# Editing an antibody against ribosomal protein bS6

A lone tryptophan, the only one in the target's sequence, sits on the strands that form this binding site. The target is small ribosomal subunit protein bS6, and the binder is an antibody Fv. All structures and effects on binding here come from a prediction model, not from the bench.

Target: MAKYEILYIIRPNIEEEAKNALVARFDSILTDNGATVVESKDWEKRRLAYEIQDFREGLYHVVNVEANDATALNEFDRLSKINGDILRHMIVKLDA

Starting design: VH: QVQLKQSDAELVKPGASVKISCKASGYTFTNRIMHWVKQKPEQGLDWIGYIDLDNGNIKYNEKFKDKVTLTADKSSSTASMHLNSLTSEDSAVYFCKRATVLKHYWGQGTTLTVSS VL: DILMTQSHKFMSTSVGDRVSITCKASQDIGELLAWYQQKPGRSPKVLIYSAFLRQTGVPDRFTGSGSGTDFTLTISNVQSEDLTDYFCQQFRDAPLTFGVGTKLELK

This is the structural model for those sequences.
Amino acid sequence: MAKYEILYIIRPNIEEEAKNALVARFDSILTDNGATVVESKDWEKRRLAYEIQDFREGLYHVVNVEANDATALNEFDRLSKINGDILRHMIVKLDA
Amino acid sequence: QVQLKQSDAELVKPGASVKISCKASGYTFTNRIMHWVKQKPEQGLDWIGYIDLDNGNIKYNEKFKDKVTLTADKSSSTASMHLNSLTSEDSAVYFCKRATVLKHYWGQGTTLTVSS
Amino acid sequence: DILMTQSHKFMSTSVGDRVSITCKASQDIGELLAWYQQKPGRSPKVLIYSAFLRQTGVPDRFTGSGSGTDFTLTISNVQSEDLTDYFCQQFRDAPLTFGVGTKLELK
């Protein structure tokens, strides 16, 4: 089982209930596709290294994931790219 | 705050073995993978491998597989690197390193000098 | 193995200038690249992780850009404490590999 860490950055002007729903939805994308979510937590609002979609800051969310293959990670990646509230994401395989 | 404390500098003779340790403190319950890196003057940095303190899984850079043995003690959050059959080519600063996406921690480095 | 190339071993600059340090990967690594600063006798310090994430405590004058194979660390308004060594590292695939570094010197 491989270990992954996901960071995604949410637009800073999202309403709190909408952010909670977004996080819950993306956690479910992982678990529905065979991954185990070990931890899913908010970090903090942070300045970005560069401007994204006219935002200079964002809400950082980090997910620690265990999976037997890349299926859940690929689906997360695909859906993150088309979600208008997610400014940026990255998926890091920790045991690479 | 997470801190990585490494064992003291070592002066050893060729042919000997040495153990370099790295103790993590302030640890969270997430990713517990510990990397090791070798730095020689003028030759830059080489990744040695990692050990996962949670499950004991190890990955070696093929370059170091016959030189290095990684071990861990989960209860003390301590990773150790054993180097065998030392030669002058093993003289370097060795670092332990732990990373999350947002936080990166390097030990202070352990200088190993192999001298006849 | 993924080779990381920093084409300039040395770069000269002046305090207040803008400088860009480059790093090229031998294959597509997406954004899985870190930038480090290292002062003599010290541990490396991460400045930028995953090409775009500025680390806690790192001044805004440090920015990272690039994706795929070509990456840039830019230092705007160079300060005297910035005149040291910088290197990149890929963390996409083992063995994890580093650039040989670029030393930023006073012109």
């Amino acid at each position: 089982m491989a270990k992954y860490e996901i960071l995604y950055i949410i637009r800073p002007n999202i309403e709190e209930e909408a952010k909670n729903a977004l996080v819950a939805r993306f956690d479910s994308i992982l678990t529905d596709n065979g991954a185990t979510v070990v931890e899913s937590k908010d970090w903090e609002k942070r300045r970005l290294a560069y401007e994204i979609q006219d935002f200079r800051e964002g809400l950082y969310h980090v997910v620690n994931v265990e999976a037997n293959d890349a299926t859940a990670l690929n689906e997360f990646d695909r859906l993150s790219k088309i979600n208008g509230d997610i400014l940026r994401h990255m998926i890091v395989k920790l045991d690479a | 705050q997470v801190q990585l404390k490494q064992s003291d500098a070592e002066l050893v003779k060729p042919g000997a073995s040495v153990k370099i340790s790295c103790k993590a403190s302030g640890y969270t319950f997430t990713n517990r993978i510990m990397h090791w890196v070798k730095q020689k003057p003028e030759q830059g940095l080489d990744w040695i491998g990692y050990i996962d303190l949670d499950n004991g899984n190890i990955k070696y850079n093929e370059k170091f597989k016959d030189k290095v043995t990684l071990t861990a003690d989960k209860s003390s959050s301590t990773a150790s690197m054993h180097l065998n059959s030392l030669t002058s080519e093993d003289s370097a600063v060795y670092f332990c390193k732990r990373a999350t996406v947002l936080k990166h921690y390097w030990g202070q480095g352990t200088t190993l000098t192999v001298s006849s | 193995d993924i080779l990381m190339t920093q084409s300039h071993k040395f770069m000269s600059t002046s305090v207040g200038d803008r400088v860009s340090i480059t790093c090229k990967a031998s294959q597509d690594i997406g954004e899985l690249l870190a930038w480090y600063q290292q002062k003599p006798g010290r541990s490396p310090k991460v400045l930028i992780y995953s090409a775009f994430l500025r680390q806690t405590g790192v001044p805004d004058r440090f920015t990272g850009s690039g994706s795929g194979t070509d990456f840039t660390l830019t230092i705007s308004n160079v300060q005297s404490e910035d005149l040291t060594d910088y290197f990149c590292q890929q963390f996409r695939d083992a063995p994890l590999t580093f650039g040989v570094g670029t030393k930023l010197e006073l012109k």

Numbering runs sequentially along each chain, without an antibody numbering scheme. Each mutant is made from, and compared with, the incumbent, the best design so far.

## 1. Light-chain L32F

Light-chain L32, in CDR-L1, grazes target I91 and V92. Honestly, the L32F mutant looks like a step backward in the prediction. The model cannot place it reliably, perhaps because the rigid ring needs more room than leucine.

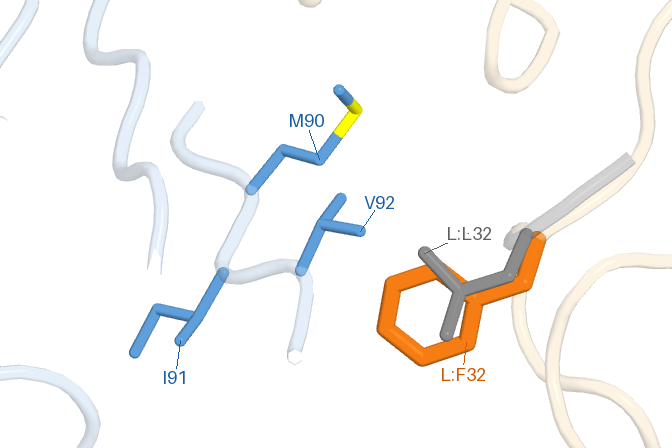
Light-chain L32F near target M90, I91 and V92, with the old side chain gray, the new one orange and target residues blue. In every panel, a dashed line is a polar contact in that particular model; the text follows the consensus of the predictions, so the two can differ.

## 2. Heavy-chain L102M

Heavy-chain L102, in CDR-H3, rests against target L7, W43 (the tryptophan) and Y60. For L102M, we'd expect binding on par with the incumbent's, so leucine stays. Methionine keeps W43 and Y60 and trades L7 for R46, suggesting that either hydrophobic side chain can cover this aromatic patch.

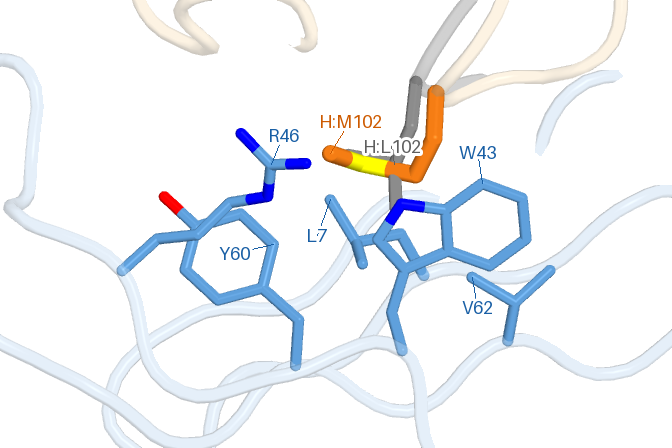
Heavy-chain L102M with target L7, W43, R46, Y60 and V62.

## 3. Heavy-chain I33K

Heavy-chain I33, in CDR-H1, lies against L94 and D95 in the target's tail. By the model's reckoning, I33K is a weaker binder than the incumbent. No dependable pose emerges. Lysine could in principle pair with D95, but nonpolar packing on L94 probably matters more.

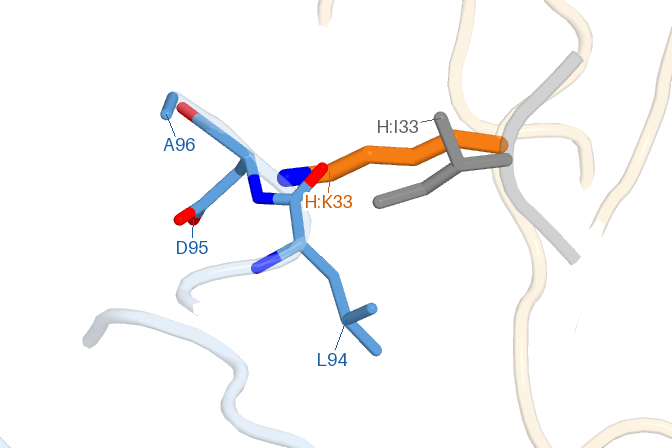
Heavy-chain I33K laid onto the earlier design's pose, beside target L94, D95 and A96.

## 4. Light-chain T56N

Light-chain T56, in CDR-L2, hydrogen-bonds to target R46. The predicted effect of T56N on target engagement is negligible, and the edit is dropped. Asparagine only brushes R46, and light-chain Y49 loses target M90, so neither contact seems essential.

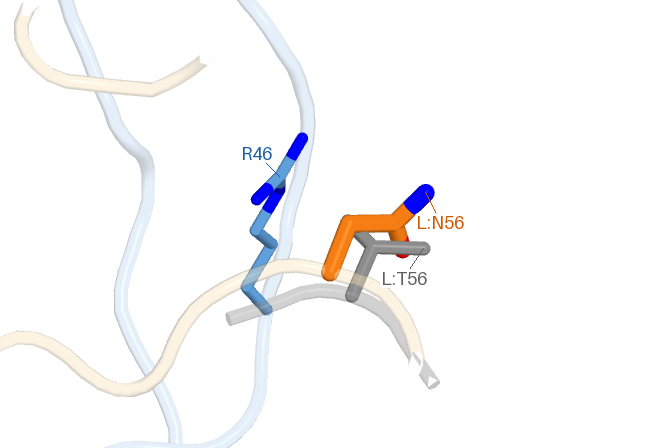
Light-chain T56N beside target R46.

## 5. Heavy-chain D52Y

Heavy-chain D52, in CDR-H2, forms a salt bridge with target K3. With D52Y, predicted binding suffers. The pose becomes uncertain, plausibly because a bulky neutral ring replaces the carboxylate that pairs with the lysine.

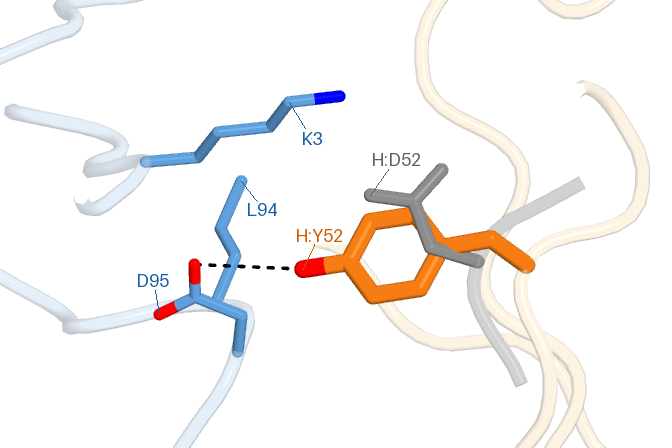
Heavy-chain D52Y with target K3, L94 and D95.

## 6. Heavy-chain K103N

Heavy-chain K103, in CDR-H3, leans on target W43. Following K103N, the modelled complex is about equally stable, and the incumbent stands. Asparagine just reaches target R46, while heavy-chain T30 loses target N64. Lysine's contact with the tryptophan apparently adds little.

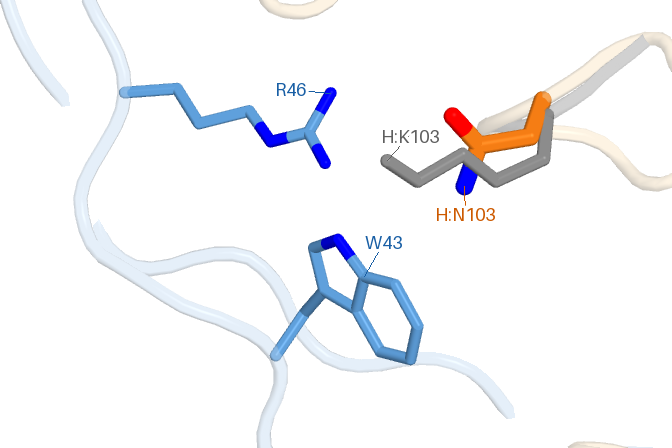
Heavy-chain K103N near target W43 and R46.

## 7. Heavy-chain D54Q and light-chain L96I

Heavy-chain D54, in CDR-H2, also makes a salt bridge to target K3, while light-chain L96, in CDR-L3, has no consistent target contact. The mutant carrying D54Q and L96I looks like a setback in the model. Its placement is unreliable. Losing the charge opposite K3 is a plausible cause, but the two edits cannot be separated.

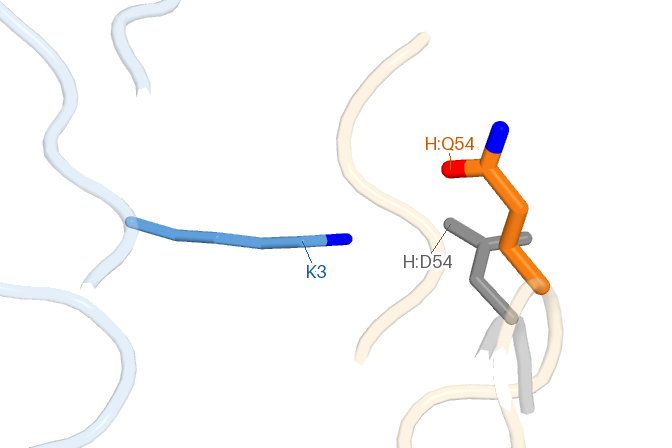
Heavy-chain D54Q beside target K3.

## 8. Heavy-chain T30P

Heavy-chain T30, in CDR-H1, touches target N64. For T30P, we'd expect stronger binding than the incumbent's, and this mutant takes over. Proline keeps N64 and adds target E39. Elsewhere, heavy-chain V101 and light-chain Y49 lose target M90, and light-chain R54 loses its hydrogen bond to the target L48 backbone. A compact nonpolar ring may simply sit better on these strands, and may also steady the loop.

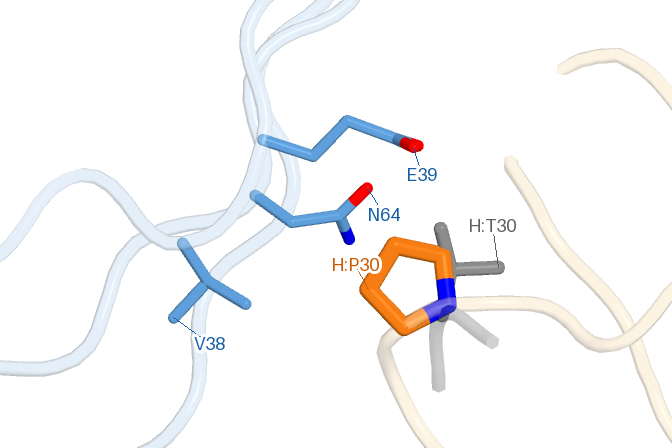
Heavy-chain T30P with target V38, E39 and N64.

## 9. Heavy-chain D52G and light-chain Y49F

Heavy-chain D52 pairs with target K3, and light-chain framework residue Y49 now skims target V92. By the model's reckoning, the mutant with D52G and Y49F is a far weaker binder. No trustworthy pose remains. Neither edit is isolated, but since both tyrosine and glycine at heavy-chain position 52 accompany losses, the missing charge is a likelier explanation than size alone.

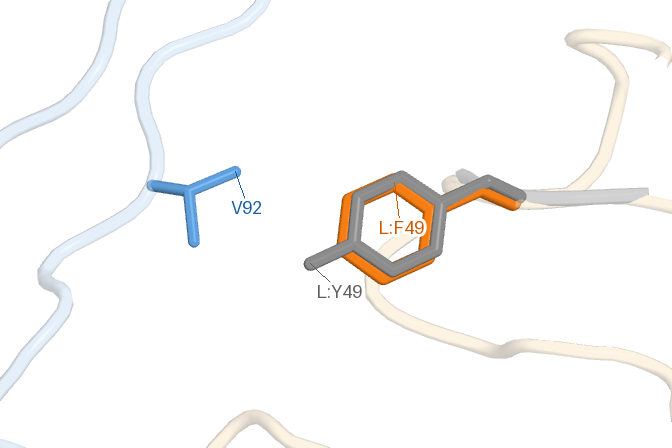
Light-chain Y49F laid onto the earlier design's pose, near target V92.

## 10. Heavy-chain A99L

Heavy-chain A99, in CDR-H3, makes no lasting contact with the target. With A99L, predicted target engagement improves, making this the new incumbent. Leucine has no steady contact either, but other residues shift. Heavy-chain F29 gains target W43, and heavy-chain V101 gains target V62 and M90. Heavy-chain K103 leaves W43, and light-chain L53 leaves target L7 and M90. The benefit is presumably indirect, perhaps through support of the loop.

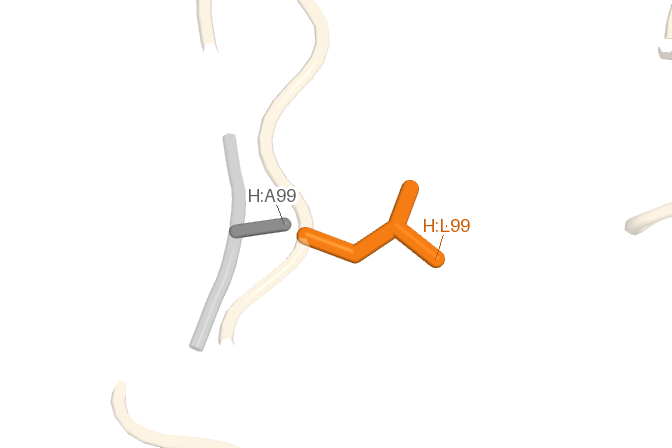
Heavy-chain A99L, with no target residue close enough to draw.

## 11. Heavy-chain D54Y

In this incumbent, heavy-chain D54 is only in glancing contact with target K3. As for D54Y, predicted binding suffers badly. The model settles on no clear pose. Both replacements tried here remove the negative charge, which may attract K3 even without a close salt bridge; tyrosine may also crowd the site.

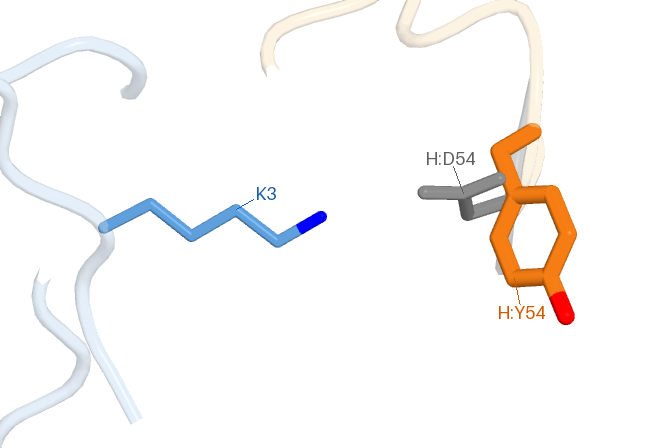
Heavy-chain D54Y beside target K3.

## 12. Heavy-chain P30T

Heavy-chain P30 sits against target E39 and N64, and P30T restores the starting residue. Following this edit, the modelled complex is less stable. Yet threonine touches target V38 and N64 and hydrogen-bonds to E39, while heavy-chain L102 picks up target L7. These contacts do not explain the loss, though it agrees with the earlier preference for proline.

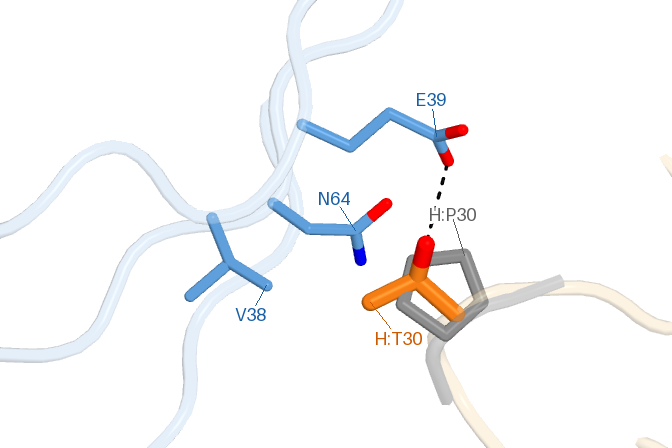
Heavy-chain P30T with target V38, E39 and N64.

## 13. Heavy-chain V101L and light-chain Y49Q

Heavy-chain V101, in CDR-H3, makes a backbone hydrogen bond to target E5 and contacts E5, L7, V62, M90 and V92. Light-chain Y49 has no regular target contact by now. The mutant with V101L and Y49Q looks like an improvement in the prediction, and both edits are carried forward.

Leucine keeps the hydrogen bond and exchanges target V62 for I6, while glutamine makes no steady contact. Heavy-chain Y27 gains a hydrogen bond to target K41, heavy-chain L102 gains target L7, and heavy-chain F29 loses target W43. Light-chain L32 moves from target M90 to V92. Leucine may fill the hydrophobic strand surface better, but neither edit can take the credit alone.

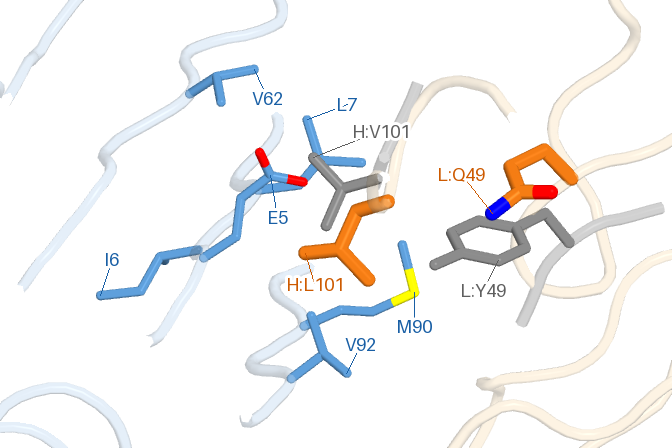
Heavy-chain V101L and light-chain Y49Q with target E5, I6, L7, V62, M90 and V92.

## 14. Light-chain F52N

Light-chain F52, in CDR-L2, covers target I9, R88 and M90. For F52N, we'd expect weaker binding than the incumbent's. Asparagine hydrogen-bonds to R88 but gives up the ring's packing, and light-chain R54 loses its backbone hydrogen bond to target R46. A small polar group seems a poor substitute for broad nonpolar coverage.

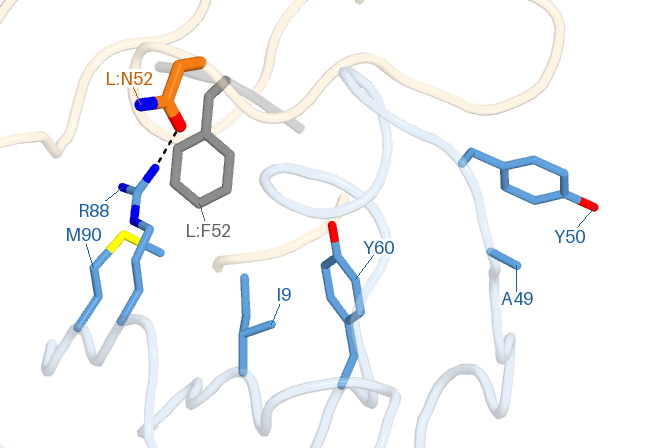
Light-chain F52N with target I9, A49, Y50, Y60, R88 and M90.

## 15. Heavy-chain K103E

Heavy-chain K103 has no persistent target contact in this incumbent. By the model's reckoning, K103E is about as good a binder, and lysine stays. Glutamate grazes target W43, heavy-chain P30 adds target V38, and heavy-chain Y27 loses its bond to target K41. With positive, neutral and negative residues all tolerated, this position appears peripheral.

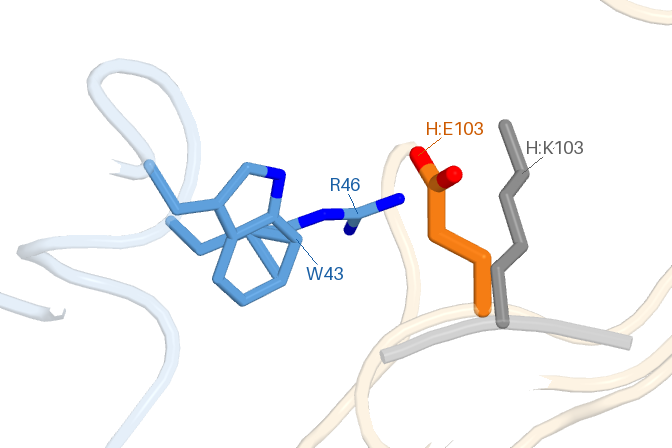
Heavy-chain K103E near target W43 and R46.

## 16. Heavy-chain P30V

Heavy-chain P30 still rests on target E39 and N64. With P30V, predicted target engagement is comparable to the incumbent's, so proline remains. Valine keeps both contacts and adds target V38, while light-chain E31 loses its salt bridge to target R88. Because valine matches proline and the similarly shaped threonine falls short, nonpolar character may matter more than proline's rigidity.

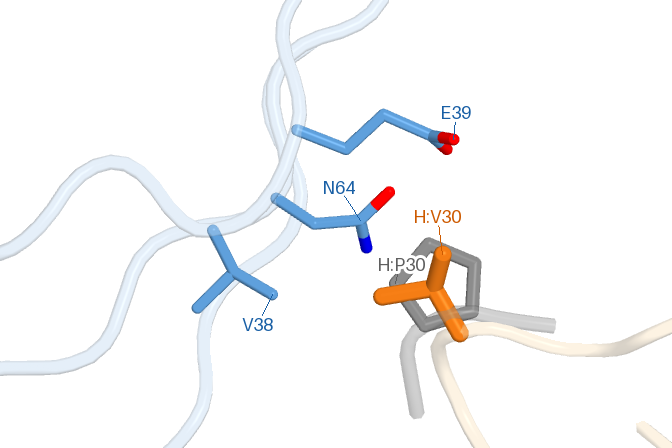
Heavy-chain P30V with target V38, E39 and N64.

## The best design

Mutant 13 is the best overall, carrying heavy-chain T30P, A99L and V101L and light-chain Y49Q. It is predicted to bind far better than the starting design, although confidence in its modelled interface is only moderate.

Final design: VH: QVQLKQSDAELVKPGASVKISCKASGYTFPNRIMHWVKQKPEQGLDWIGYIDLDNGNIKYNEKFKDKVTLTADKSSSTASMHLNSLTSEDSAVYFCKRLTLLKHYWGQGTTLTVSS VL: DILMTQSHKFMSTSVGDRVSITCKASQDIGELLAWYQQKPGRSPKVLIQSAFLRQTGVPDRFTGSGSGTDFTLTISNVQSEDLTDYFCQQFRDAPLTFGVGTKLELK

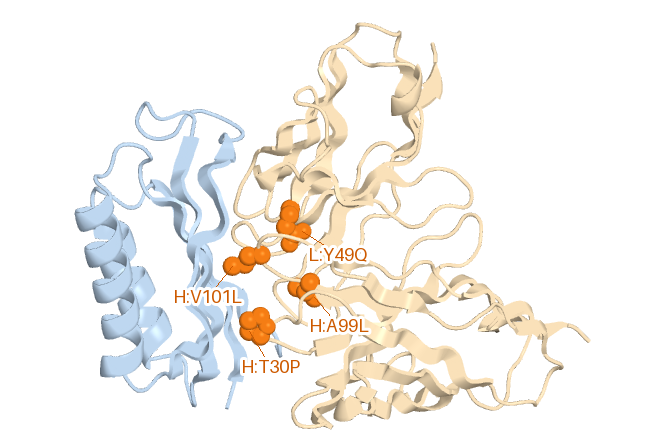
The whole final complex, with the target pale blue, the binder pale orange and side chains that differ from the start as orange spheres.

## What the target wants

The predictions favor hydrophobic coverage of the target's strands. Heavy-chain L101 lies across L7, M90 and V92, with its backbone bonded to E5. Heavy-chain position 102 covers W43 and Y60 as either leucine or methionine, and light-chain F52 spreads over I9, R88 and M90. Behind this surface, leucine is preferred to alanine at heavy-chain position 99.

Around that center, the model favors aspartates at heavy-chain positions 52 and 54 facing target K3, isoleucine at heavy-chain 33 against the tail, and a compact nonpolar residue at heavy-chain 30. Light-chain E31 and D60 form salt bridges with target R88 and R47, though neither is edited here. Heavy-chain 103 and light-chain 56 tolerate the changes tried.

The predictions argue against removing the acids opposite K3, putting lysine at heavy-chain 33 or phenylalanine at light-chain 32, and trading nonpolar packing for a hydrogen bond at heavy-chain 30 or light-chain 52.